Mutating a minibinder against a molybdopterin synthase subunit

The starting design is a 74-residue minibinder that lays two helices against the molybdopterin synthase sulfur carrier subunit from Planctomycetaceae. All structures and binding effects here are computed by a model, not measured.

Target sequence: MVNVHPELRPFQRPSAMPAPDSIRPVPVDVQLFALAKELTGQALIQVAVTGEPVTIGSLRKSLVLQFPQLAPLEKRLLFAVGTQYATDDTVIDGRQSVACFPPVSGG

Starting binder sequence: SDEMVEFLIQLIKESPDDPAMIIYILRLAKGNKKKAKKVAKEYKKALKKSKLSPRRKRILLRKVDRELKKIMAQ

The binder's first helix runs across target Leu78, Tyr85 and the stretch from Phe101 to Ser105. Its second helix covers a largely hydrophobic patch around target Phe33, Ala80, Ala99 and Phe101, and the connecting loop reaches target Ala34 and Lys37. Each step mutates the baseline, the best binder so far.

1. Is Met4Phe with Tyr24Asp likely to improve, impair or maintain binding? Binder Met4 touches target Leu78 and Tyr85, while binder Tyr24 rests on target Phe33, Ala99 and Phe101 and hydrogen-bonds to the Gly82 backbone. The pair likely impairs it severely, leaving no reliable bound position. A charge on the hydrophobic patch is a plausible cause.

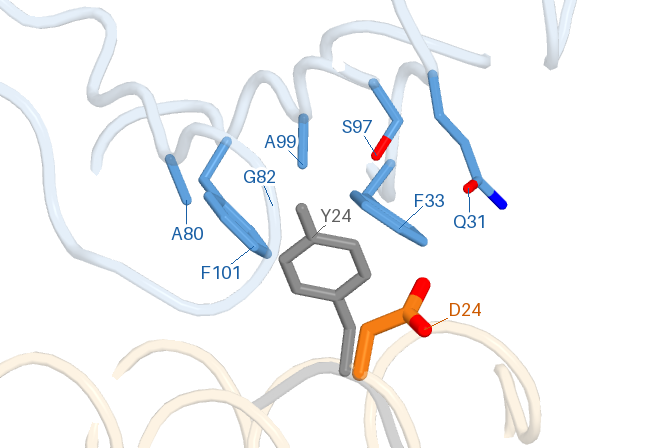
Tyr24Asp overlaid on the earlier pose near target Phe33 and Phe101, with the old side chain gray, the new one orange and target residues blue. In every panel, a dashed line is a polar contact in that particular model; a bond that most other predictions lack is treated as absent in the text.

2. Could Tyr24His with Leu28Val cost the binder some grip? Its Tyr24 covers the hydrophobic patch, and its Leu28 meets target Ala80, Thr83, Gln84, Tyr85 and Phe101. Yes, the predicted grip loosens drastically, and the binder cannot be placed with confidence. A more polar ring and a shorter side chain may cover the patch poorly.

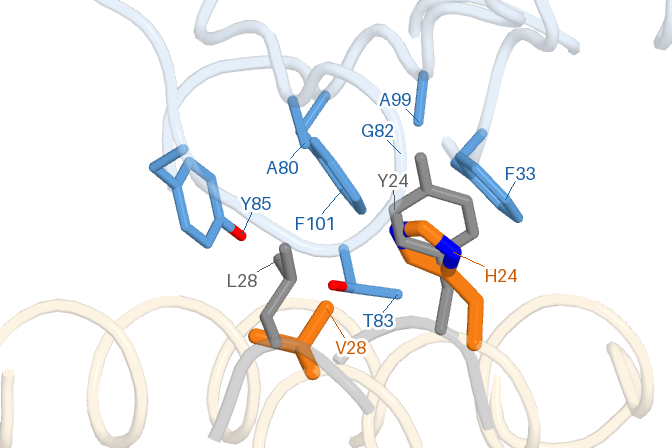
Tyr24His and Leu28Val with target Phe33, Tyr85 and Phe101.

3. Does Leu11Ile with Ser15Arg help or harm binding? Binder Leu11 nestles against target Phe101, Pro102 and Val104, and binder Ser15 grazes target Ala34. It harms predicted binding greatly, with no convincing complex. Isoleucine's branching may fit badly, or arginine may crowd the interface edge.

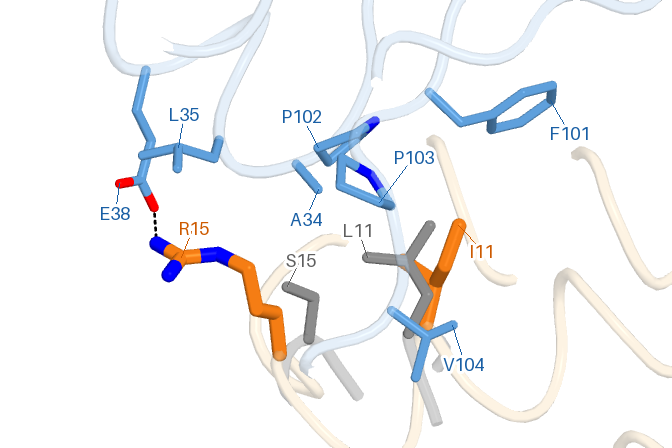
Leu11Ile and Ser15Arg with target Ala34, Phe101 and Val104.

4. What happens with Tyr24Phe and Leu28Met? Both original residues cover the hydrophobic patch, and the tyrosine also bonds to target Gly82. Predicted binding improves, and this becomes the baseline. Binder Phe24 keeps the ring contacts without the hydrogen bond, binder Met28 keeps leucine's partners except target Gln84, and binder Met4 loses target Leu78. Hydrophobic fit may matter more here than that bond, though neither mutation can be credited alone.

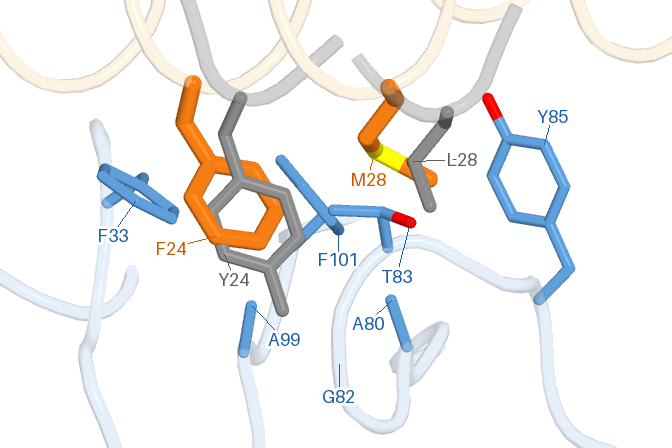
Tyr24Phe and Leu28Met with target Phe33, Ala80 and Phe101.

5. How do Met4Ala and Glu14Asp affect recognition of the target? Binder Met4 touches target Tyr85, while binder Glu14 lies against target Val104 and Ser105, hydrogen-bonding to the serine's backbone and side chain. Modelled recognition suffers. Alanine still reaches target Tyr85 and aspartate keeps the bonds, but it loses target Val104. The shorter side chains probably bury less surface.

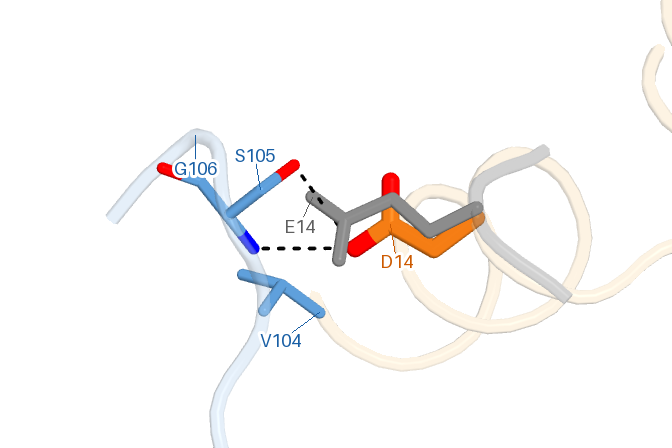
Glu14Asp with target Val104 and Ser105.

6. Could Glu14Ser with Met28Leu boost binding? Binder Glu14 bonds to target Ser105, and binder Met28 contacts target Ala80, Thr83, Tyr85 and Phe101. No, predicted binding falls sharply, with no dependable placement. Leucine served in the starting design, so serine's short reach is the likelier problem.

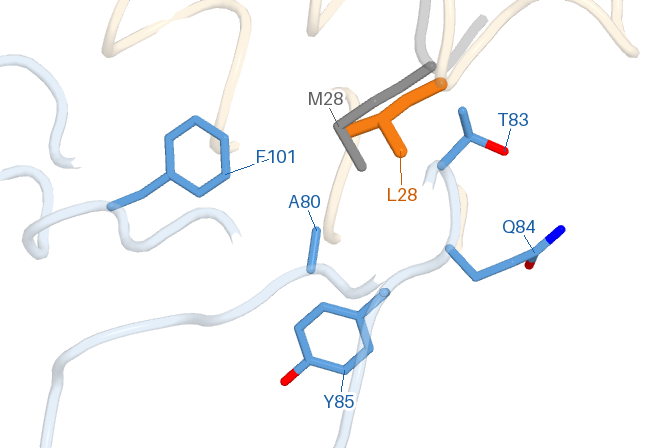
Met28Leu with target Ala80, Thr83 and Tyr85.

7. Should Leu11Phe with Glu14His strengthen, weaken or preserve binding? Both original residues touch target Val104, with the leucine also on target Phe101 and Pro102 and the glutamate on Ser105. The pair is expected to weaken it badly, and no clear docking emerges. The phenyl ring may be too bulky, or histidine may miss glutamate's hydrogen bonds.

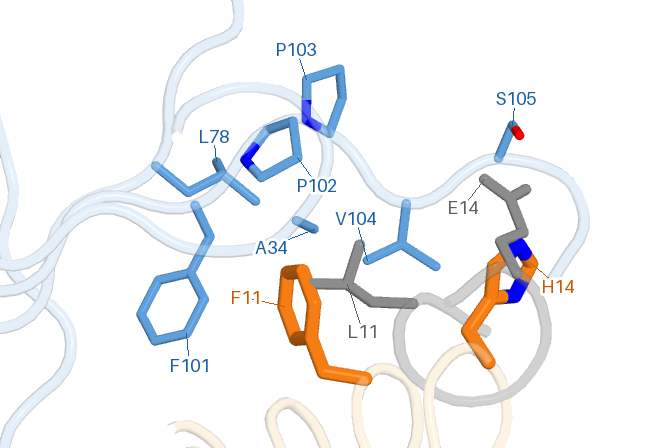
Leu11Phe and Glu14His with target Phe101, Val104 and Ser105.

8. Might Met21Leu with Phe24Tyr loosen the binder's hold? Its Met21 touches target Phe33, Ala34 and Phe101, and its Phe24 lies alongside on the patch. No, the predicted hold stays about the same, and the baseline is kept. Tyrosine regains the bond to target Gly82, leucine misses target Ala34, and neighbouring contacts shuffle. Gains and losses may cancel.

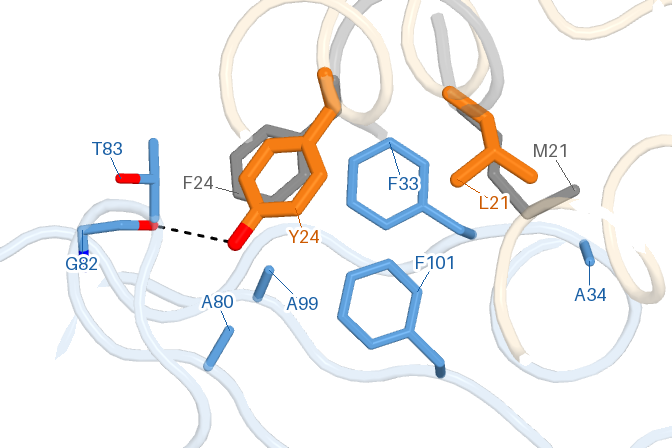
Phe24Tyr and Met21Leu with target Phe33, Gly82 and Phe101.

9. Is Asp18Ala with Phe24His helpful or harmful? Binder Asp18 forms a salt bridge with target Lys37 and bonds to the Ala34 backbone, while binder Phe24 covers target Phe33, Ala99 and Phe101. It is very harmful in the prediction, which finds no trustworthy complex. Alanine cannot make those polar links, and histidine probably suits the patch poorly.

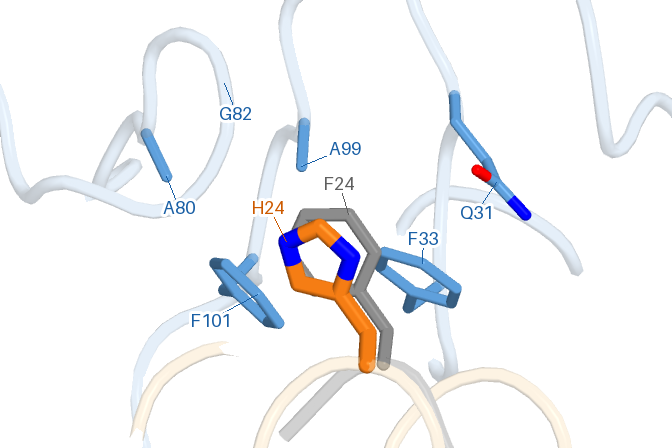
Phe24His overlaid on the earlier pose near target Phe33, Ala99 and Phe101.

10. What becomes of binding with Leu8Pro and Gln10Leu? Binder Leu8 leans on target Tyr85, and binder Gln10 on target Val104. Computed binding gets much weaker. Both contacts persist, so they do not explain the drop, but proline may strain the first helix.

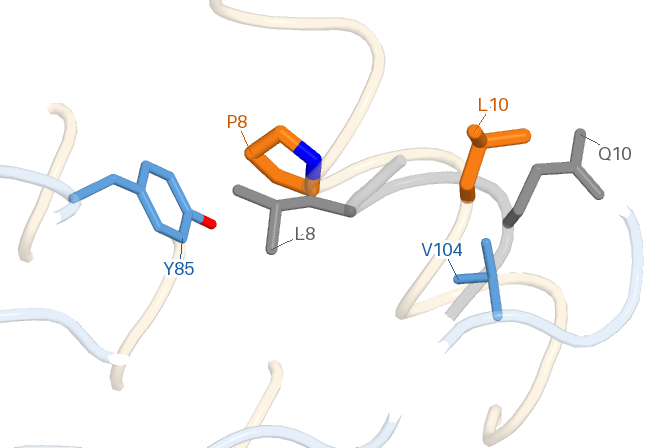
Gln10Leu and Leu8Pro with target Tyr85 and Val104.

11. How does recognition respond to Phe7Tyr, Gln10Phe and Asp18Asn? Binder Phe7 sits on target Leu78, Pro103 and Val104, binder Gln10 touches that valine, and binder Asp18 pairs with target Lys37. Predicted recognition suffers heavily, leaving the binder's position uncertain. Losing the salt bridge's charge or adding bulk at binder position 10 could be responsible.

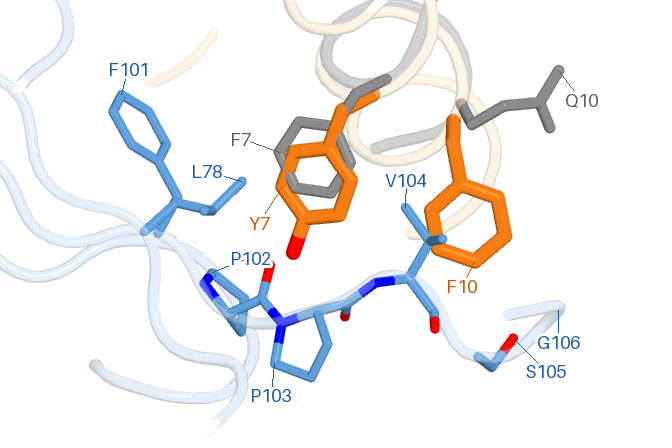
Phe7Tyr and Gln10Phe overlaid on the earlier pose near target Leu78, Pro103 and Val104.

12. Could Phe7Leu, Ser15Leu and Met21Tyr raise affinity? The binder's phenylalanine spans target Leu78, Pro103 and Val104, its serine skims target Ala34, and its methionine meets target Phe33, Ala34 and Phe101. No, expected affinity drops steeply, without a credible bound arrangement. Leucine may not replace the ring's broad surface, and tyrosine may not fit where flexible methionine does.

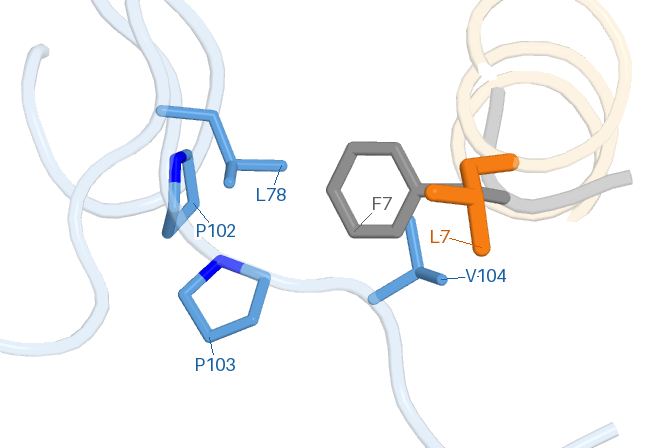
Phe7Leu with target Leu78, Pro103 and Val104.

13. Will Met4Phe, Glu14Gly and Ser15Met improve, impair or maintain binding? The original residues respectively touch target Tyr85, bond to target Ser105 and brush target Ala34. The mutations are predicted to impair it greatly, and docking is unresolved. Glycine is a likely culprit, since it removes the bonding side chain and tends to destabilise helices.

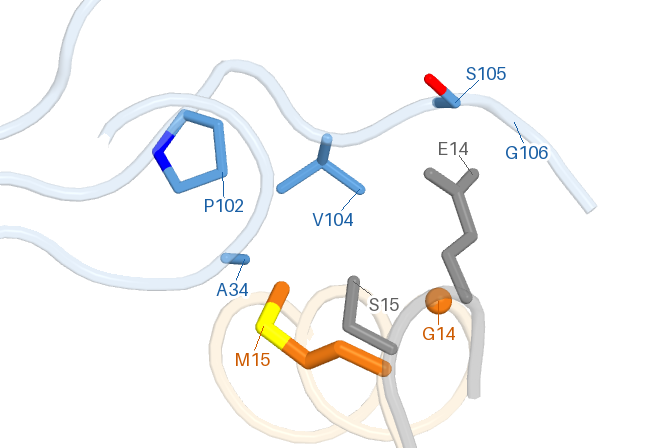
Glu14Gly and Ser15Met with target Ala34, Val104 and Ser105.

14. Could Leu11Phe, Glu14Lys and Phe24Leu weaken the grip? Binder Leu11 and Glu14 hold the target loop around Val104, and binder Phe24 covers the hydrophobic patch. Yes, the modelled grip is far weaker, with no settled position. Crowding at the loop, lost hydrogen bonds and the missing ring on the patch could each contribute.

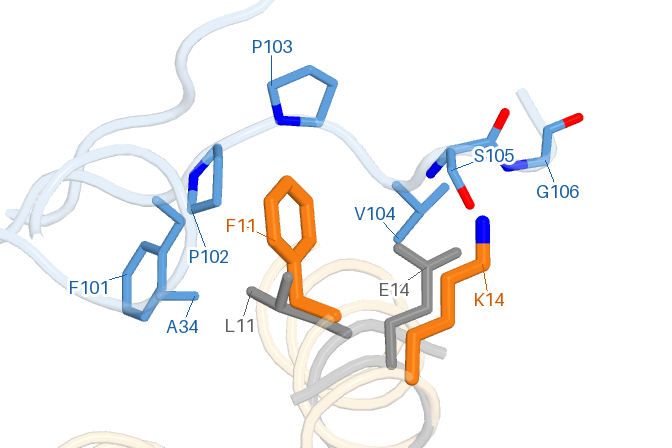
Leu11Phe and Glu14Lys overlaid on the earlier pose near target Phe101, Val104 and Ser105.

15. Do Leu8Phe, Glu14Trp and Met21Tyr help or hurt? The binder's leucine touches target Tyr85, its glutamate bonds to target Ser105, and its methionine lies against target Phe33, Ala34 and Phe101. They hurt predicted binding severely, and no reliable complex appears. The large rings may overfill the interface, and tryptophan cannot mimic glutamate's bonding.

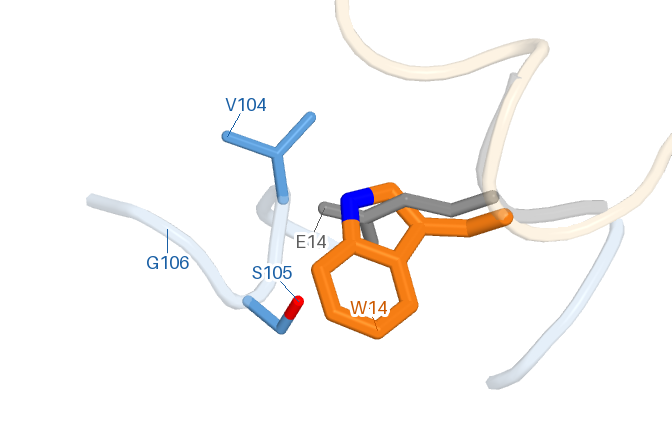
Glu14Trp overlaid on the earlier pose near target Val104 and Ser105.

16. What happens with Met4Phe, Phe7Tyr and Lys30Ser? Binder Met4 touches target Tyr85, binder Phe7 meets target Leu78, Pro103 and Val104, and binder Lys30 has no lasting target contact. Predicted binding improves, giving a new baseline. Binder Phe4 reaches target Leu78, Tyr85 and Phe101, and binder Tyr7 adds a hydrogen bond to the target's Val104 backbone. Binder Ser30 stays unengaged, while binder Ile25 and Met28 ease off target Phe101. Broader packing and the new bond plausibly explain the gain, though their shares are unknown.

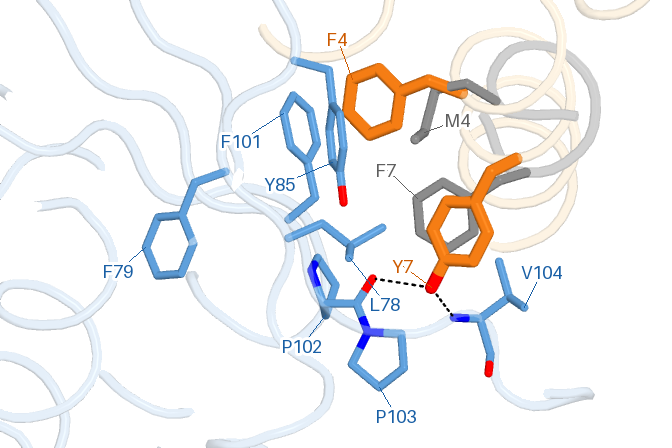
Phe7Tyr and Met4Phe with target Leu78, Tyr85, Phe101 and Val104.

17. What do Gln10Lys and Ile25Val do to recognition? Binder Gln10 now only grazes target Val104, as binder Ile25 does target Phe101. Modelled recognition improves, and both mutations join the baseline. Lysine settles against target Val104, while the binder's new valine makes no persistent target contact. Lysine's long hydrocarbon stem may add packing, but its effect is not isolated.

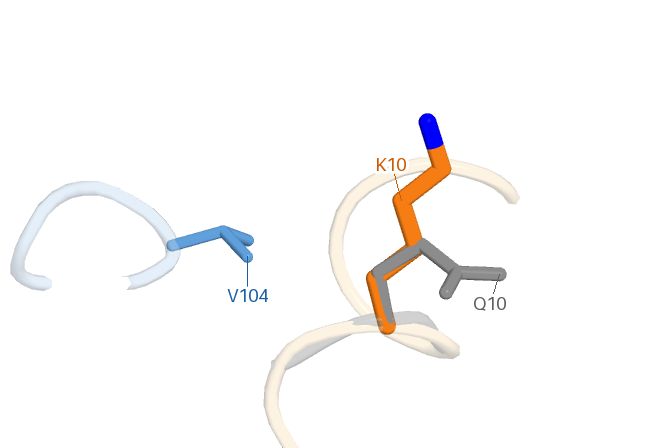
Gln10Lys with target Val104.

18. Could Phe4Leu, Glu14Gln and Asp18Asn boost binding? The binder's phenylalanine spans target Leu78, Tyr85 and Phe101, its glutamate bonds to target Ser105, and its aspartate engages target Ala34 and Lys37. No, predicted binding falls a long way, with no assured placement, so the baseline stands. Neutral amides may weaken the polar links, and leucine may cover less surface.

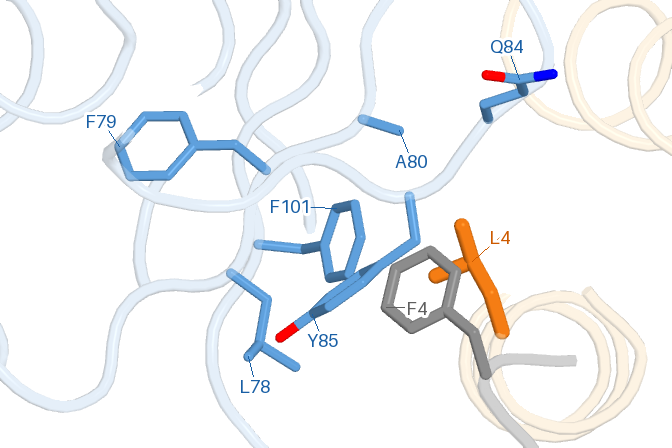
Phe4Leu with target Leu78, Tyr85 and Phe101.

The best design comes from step 17 and carries Met4Phe, Phe7Tyr, Gln10Lys, Tyr24Phe, Ile25Val, Leu28Met and Lys30Ser. Its interface is modelled with confidence, and its predicted binding is far better than the starting design's.

Final binder sequence: SDEFVEYLIKLIKESPDDPAMIIFVLRMASGNKKKAKKVAKEYKKALKKSKLSPRRKRILLRKVDRELKKIMAQ

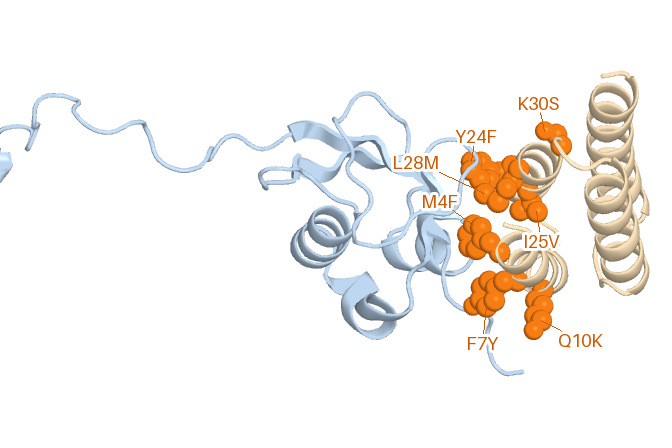
The final complex, with the target pale blue, the binder pale orange and side chains that differ from the start as orange spheres.

What does this target want from a binder? The predictions favor hydrophobic cover around target Phe101, flanked by polar anchors. On the binder's first helix, that means phenylalanine at 4, tyrosine at 7 to bond with the target's Val104 backbone, leucines at 8 and 11, and lysine at 10. On its second helix, they favor phenylalanine or tyrosine at 24, with methionine or leucine at 21 and 28. The anchors are binder Glu14, for target Ser105, and binder Asp18, for target Ala34 and Lys37. Every variant that replaces either fares worse.

The predictions also argue against aspartate or histidine at binder position 24, isoleucine or phenylalanine at 11, tyrosine at 21 and proline within the first helix. Because the mutations always come in groups, these preferences for single positions remain inferences.